# Side-chain recognition between a nanobody and a helix-turn-helix protein

The target is a helix-turn-helix type 11 domain-containing protein from Cytophagales.

Target sequence: MSKAMGGLKYFERTKYLLELIEKERTGRPRELAHKLNVSERTIYRIIEELRIHSTNEITFSEEKKSYIFK

Starting nanobody, numbered sequentially along the chain: EVQLLESGGGEVQPGGSLRLSCAASGFTVSDSWMSWYRQAPGKQREWVSTIYGKYFKSYAESVKGRFTISRDNAKNTLYLQMSSLRAEDTAVYYCAKTRVVFDGGLVIVPEYWGQGTLVTVKP

The two are predicted to dock like this:
Amino acid sequence: MSKAMGGLKYFERTKYLLELIEKERTGRPRELAHKLNVSERTIYRIIEELRIHSTNEITFSEEKKSYIFK
Amino acid sequence: EVQLLESGGGEVQPGGSLRLSCAASGFTVSDSWMSWYRQAPGKQREWVSTIYGKYFKSYAESVKGRFTISRDNAKNTLYLQMSSLRAEDTAVYYCAKTRVVFDGGLVIVPEYWGQGTLVTVKP
């Protein structure tokens, strides 16, 4: 199953999410949930886990409509 | 074939510094979740640090502020800069290619291990 099939394999989800954050192309949580084929609640949970572990701050930019590394 | 070769271990006095290296082949470090683990005598292997991409770095609480994970994509090599070393840092240090998945929390899953490099911090 490829990324173009409307979802990602479970183990590639966090990799893809970080790539989107680095490129500042996540979209809002609802859009990101669709890209990753998970619930919006799951997006909030994954982002919080990444924020807890990451030495670089992850924030949501209203200007870019994306999560970003700050 | 995935291979990981650690180097840079040795003996050091308390408060000293060492830089560990992990030369990787068979895959691209820049596209991978890379981790360091360590195993002290008589203890379970424990996670030390993980890196992905340009910005994501994470550390075990016991090493925060003293250890820095980094990589050199041109050399396909992972590093662990260790400073302010203590006796309790004595262990065999392992480089790992890992996957990171979300399953109720972040779960780091080792896929491939190096053979390890011994770090001894003298009493």

All structures here are computed models of the complex, and the binding outcomes are predictions drawn from them rather than measurements.

## The middle of CDR3

The first design carries Gly104Tyr in the binder's CDR3 loop and ranks about level with the starting nanobody, which remains the reference for comparison. The glycine has no steady contact with the target, and the tyrosine only grazes target Arg45. Meanwhile, binder Val101 and Phe102 lose their contacts with target Tyr10. The ring seems to find room but little surface to lie against.

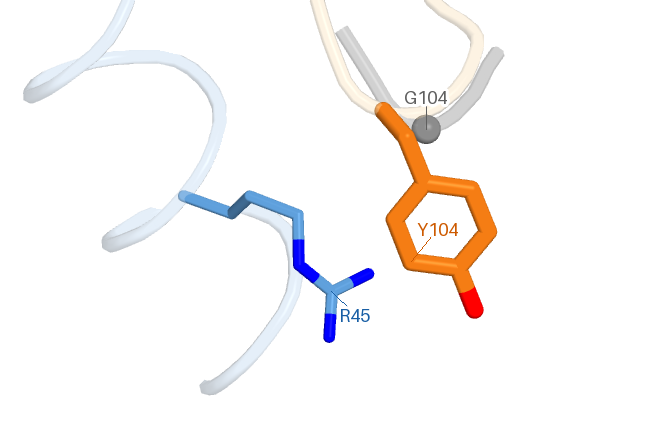
Gly104Tyr near target Arg45, with the old residue in gray, the new side chain in orange and target residues in blue. In every panel, a dashed line is a polar contact in that particular model; the text counts only contacts that most of the models share.

Next door, Asp103Glu is predicted to be tolerated, with no gain over the reference. The aspartate brushes target Tyr10, while the longer glutamate has no steady partner. With the charge preserved and so little contact at stake, the extra methylene appears to matter little, and Asp103 stays.

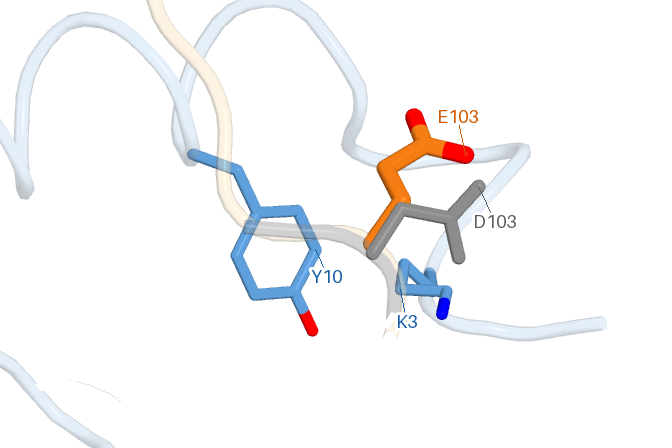
Asp103Glu, shown with target Lys3 and Tyr10.

## CDR1 beside target Lys15

With Ser32Asn in CDR1, the modelled interaction gets much stronger, and this design becomes the reference. The serine makes no steady contact, whereas the asparagine forms a hydrogen bond to Lys15 on a target helix. An amide reaches farther than a serine hydroxyl, and its oxygen is a good acceptor for a lysine ammonium group. Neighbouring binder Trp33 also gains a hydrogen bond to target Thr14, so part of the benefit may come from a better seating of the loop.

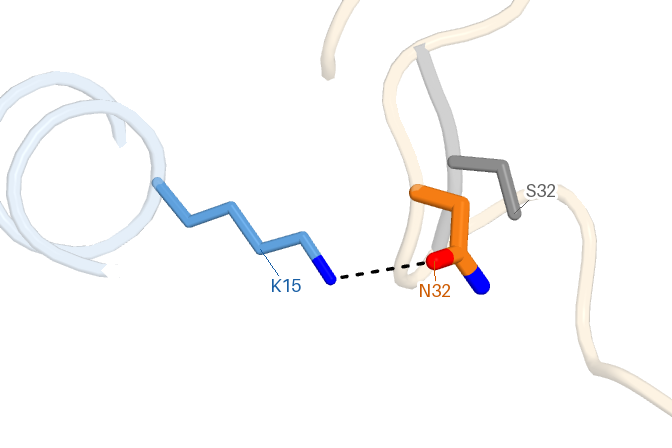
Ser32Asn beside target Lys15.

## CDR2 across the target's helices and loop

Phe56Ser, in CDR2, ranks far worse than the reference. The phenylalanine nestles among target Leu18, Leu50, His53, Ser54 and Phe69, bridging parts of the chain that lie far apart in sequence. The serine variant cannot be placed on the target with confidence, so its contacts are unknown. A small polar side chain probably leaves this largely hydrophobic site unfilled.

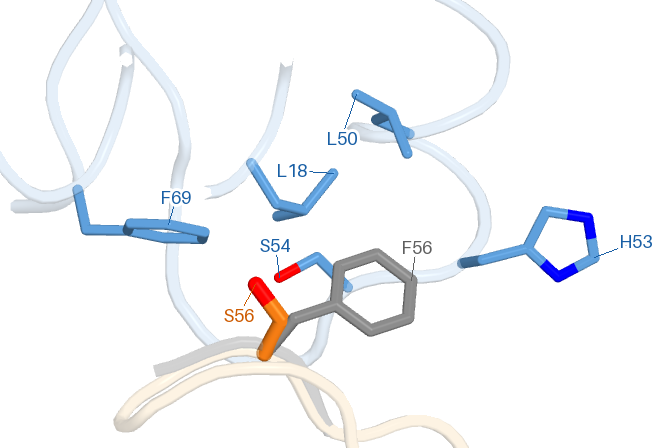
Phe56Ser laid onto the earlier design's pose, with target Leu18, Leu50, His53, Ser54 and Phe69.

Farther along CDR2, Ser58Glu is predicted to be severely damaging. The serine rests against target His53 and hydrogen-bonds to its backbone. Glutamate is longer, charged and normally unable to donate a hydrogen bond, any of which could spoil so close an approach. The model gives no reliable arrangement for this complex, leaving the cause uncertain.

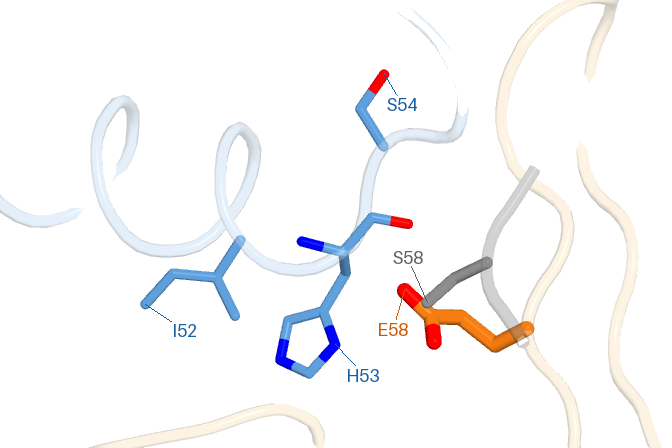
Ser58Glu, shown with target Ile52, His53 and Ser54.

At the same position, Ser58Tyr underperforms by a wide margin in silico. Its binding geometry is also unresolved. Tyrosine keeps a hydroxyl but carries it beyond a bulky ring, where it is unlikely to reproduce the serine's bond to the backbone of target His53. Taken together, the two replacements suggest that space here is tight, and the reference keeps Ser58.

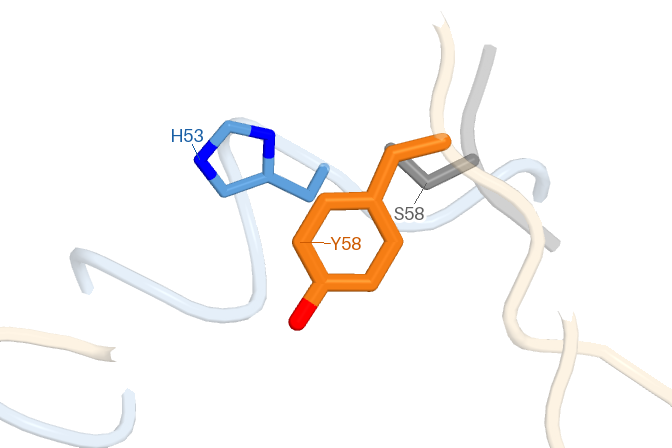
Ser58Tyr beside target His53.

The design with Tyr55Thr, also in CDR2, is predicted to bind much more weakly and is set aside. The tyrosine lies against target Glu22 and Phe69, while its backbone hydrogen-bonds to target Asn56. Threonine touches Asn56 and Phe69, and its backbone bonds to Glu22 instead. The position thus stays engaged, but a short branched side chain seems a poor substitute for the broad face of a ring.

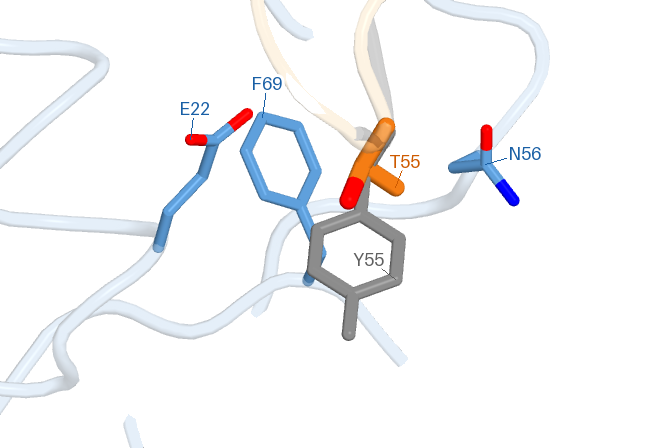
Tyr55Thr among target Glu22, Asn56 and Phe69.

## Side chains facing the target helix from Thr14 to Glu19

Tyr52Phe in CDR2 leaves the ranking essentially unchanged. The tyrosine sits against target Lys15 and Leu18 and hydrogen-bonds to target Glu19. Phenylalanine gives up that bond yet makes contact with each of these residues, which suggests that the ring matters more than its hydroxyl. The reference retains the tyrosine.

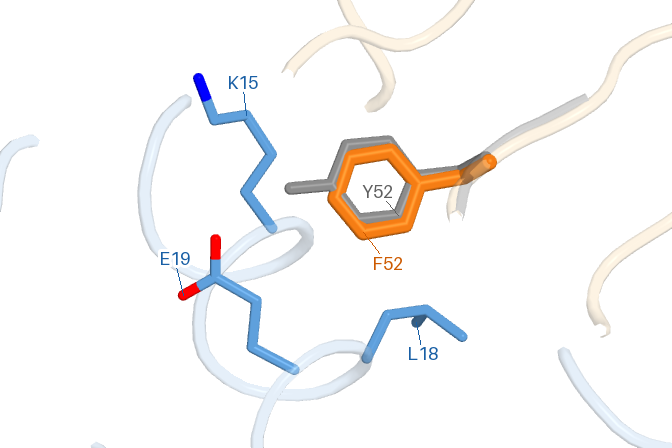
Tyr52Phe, shown with target Lys15, Leu18 and Glu19.

In CDR1, Trp33Phe outperforms the reference in silico and is carried forward alongside Ser32Asn. Both rings cover target Thr14, Lys15 and Leu18, although only tryptophan can make the hydrogen bond to Thr14. With the smaller ring in place, binder Tyr52 gains packing against target Glu19, and binder Val100 against target Thr14. A closer fit of the surrounding loops may more than repay the lost bond.

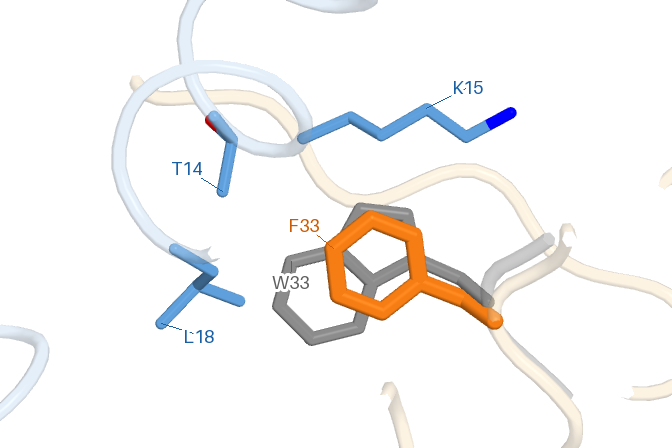
Trp33Phe against target Thr14, Lys15 and Leu18.

Val101Thr in CDR3 ranks about the same as the new reference and is not kept. Threonine resembles valine in shape, preserves the packing against target Tyr10 and Phe11, and adds a hydrogen bond to target Thr14. Nearby contacts shift in both directions: binder Val109 now meets target Phe11, for example, while the backbone of binder Leu106 loses its bond to target Glu49. The gains and losses appear to cancel.

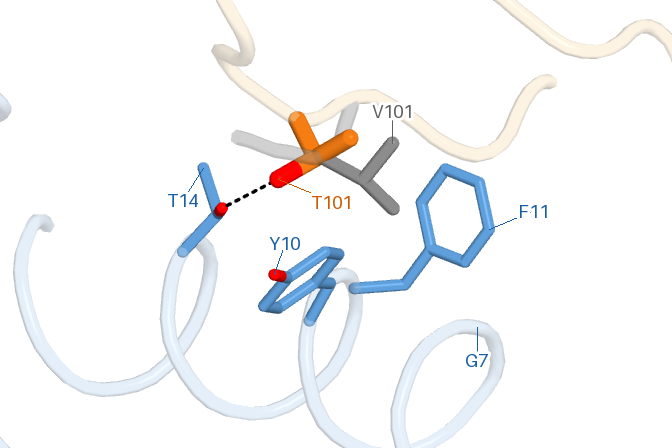
Val101Thr, shown with target Gly7, Tyr10, Phe11 and Thr14.

Back in CDR2, Tyr52Arg makes the modelled interaction far weaker. Arginine keeps the tyrosine's contact with target Lys15 and Leu18 and forms a salt bridge with target Glu19, but it also brings a positive charge close to Lys15. Repulsion, loss of the aromatic ring, or both probably outweigh the new ion pair. A salt bridge has to be judged together with the charges around it.

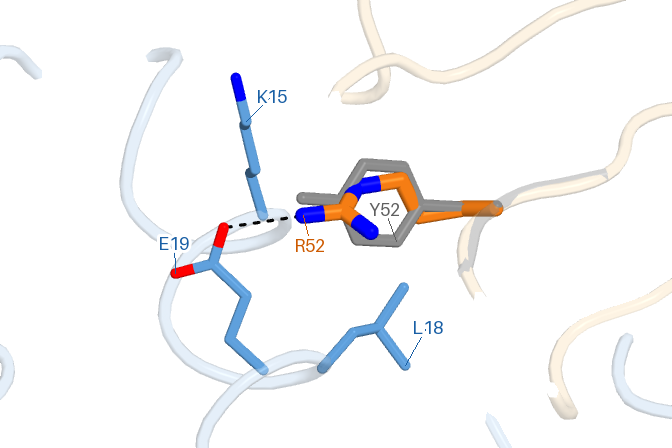
Tyr52Arg among target Lys15, Leu18 and Glu19.

## CDR3 at target Glu49, His53 and Thr14

Gly105Lys in CDR3 is predicted to be advantageous, and it joins Ser32Asn and Trp33Phe in the reference. The glycine makes only glancing contact with Glu49 on a target helix, whereas the lysine packs against it. Its long side chain offers added surface, and a positive charge plausibly suits the acidic neighbour, although the model shows no salt bridge.

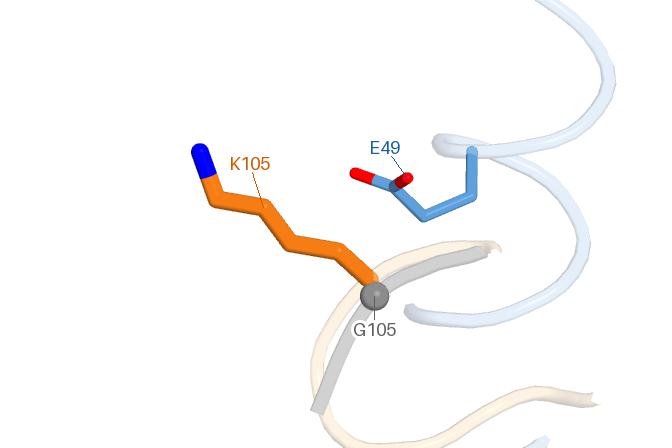
Gly105Lys beside target Glu49.

The adjacent mutation Leu106Thr ranks worse than this reference. Leucine lies across target Glu49, Leu50 and His53, with a hydrogen bond from its backbone to Glu49. Threonine hydrogen-bonds to Glu49 and His53 but packs only against the histidine. Binder Phe102 also shifts, trading target Arg45 and Ile46 for Thr14 and Leu50. The polar contacts apparently fail to make up for leucine's hydrophobic coverage.

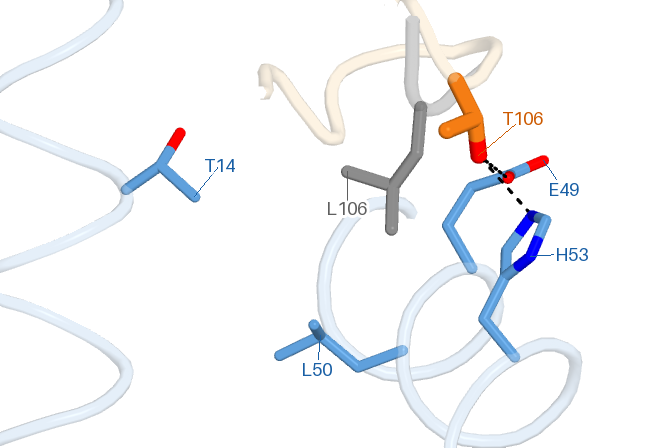
Leu106Thr, shown with target Thr14, Glu49, Leu50 and His53.

A design with Val100Tyr, earlier in CDR3, is predicted to bind more weakly. Valine holds target Thr14 through both packing and a backbone hydrogen bond. Tyrosine makes neither contact and leans instead on target His53, which loses a hydrogen bond with binder Ser58. The large ring seems to abandon one partner and disturb another.

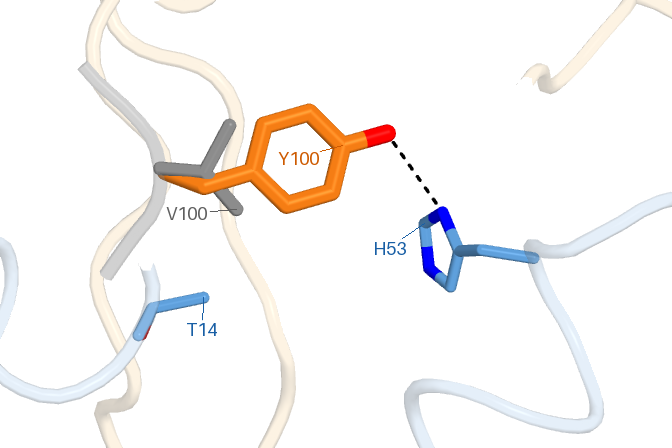
Val100Tyr, shown with target Thr14 and His53.

Val100Ser, at the same site, underperforms in silico, so Val100 stays. Serine still touches target Thr14 but lacks the backbone hydrogen bond. Packing is also lost between binder Phe33 and target Thr14, and between binder Leu106 and target Glu49. Since both a larger and a smaller residue fall short, valine's compact hydrophobic shape may help to seat the neighbouring residues.

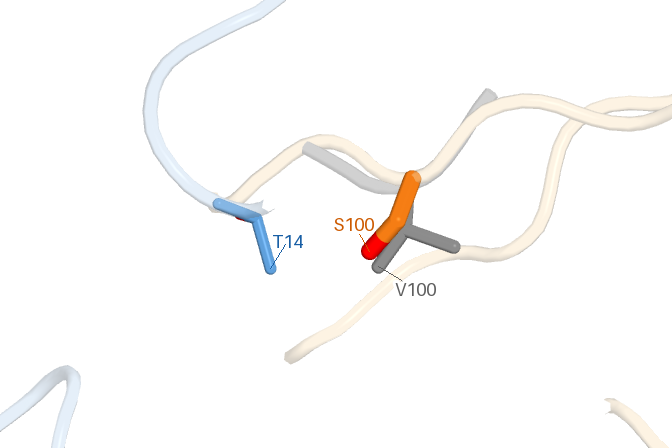
Val100Ser beside target Thr14.

## CDR2 beside target Glu19

Tyr52Phe, now made in the reference containing Phe33 and Lys105, is again predicted to be tolerated without benefit and is not adopted. The ring keeps its packing against target Lys15, Leu18 and Glu19 while the hydrogen bond to Glu19 disappears. The hydroxyl therefore looks dispensable in both backgrounds.

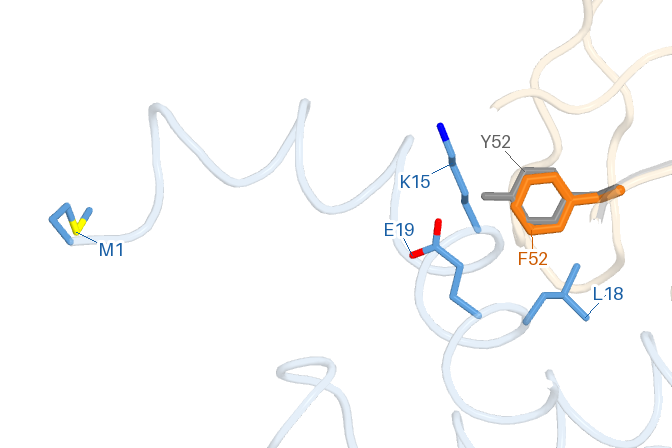
Tyr52Phe, shown with target Met1, Lys15, Leu18 and Glu19.

## The whole interface

The best design overall combines Ser32Asn, Trp33Phe and Gly105Lys. It ranks far better than the starting nanobody, and its interface is predicted with confidence.

Final sequence: EVQLLESGGGEVQPGGSLRLSCAASGFTVSDNFMSWYRQAPGKQREWVSTIYGKYFKSYAESVKGRFTISRDNAKNTLYLQMSSLRAEDTAVYYCAKTRVVFDGKLVIVPEYWGQGTLVTVKP

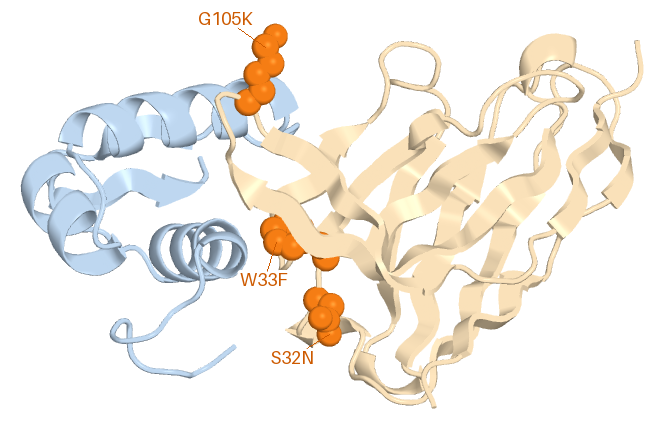
The final complex, with the target in pale blue, the binder in pale orange and the side chains from Ser32Asn, Trp33Phe and Gly105Lys as orange spheres.

Against this target, the predictions favor an interface carried by aromatic binder residues: Phe56 among target Leu18, Leu50 and His53, Tyr55 against target Glu22 and Phe69, and either tyrosine or phenylalanine at position 52. They also favor a small serine at binder position 58, close to the backbone of target His53.

In CDR1, phenylalanine is preferred to tryptophan at position 33, and asparagine to serine at position 32. The asparagine's bond to target Lys15 is absent from the final model, so that contact alone may not explain its advantage.

In CDR3, the preferred residues are valine at 100, leucine at 106 and lysine at 105, the last two against target Glu49. Position 101 accepts threonine, while positions 103 and 104 make little contact and tolerate the mutations tried.

The predictions disfavor removing the rings at binder positions 55 and 56, placing a long or bulky residue at 58, bringing arginine at 52 close to target Lys15, and exchanging the aliphatic side chains at 100 and 106 for hydroxyl-bearing ones.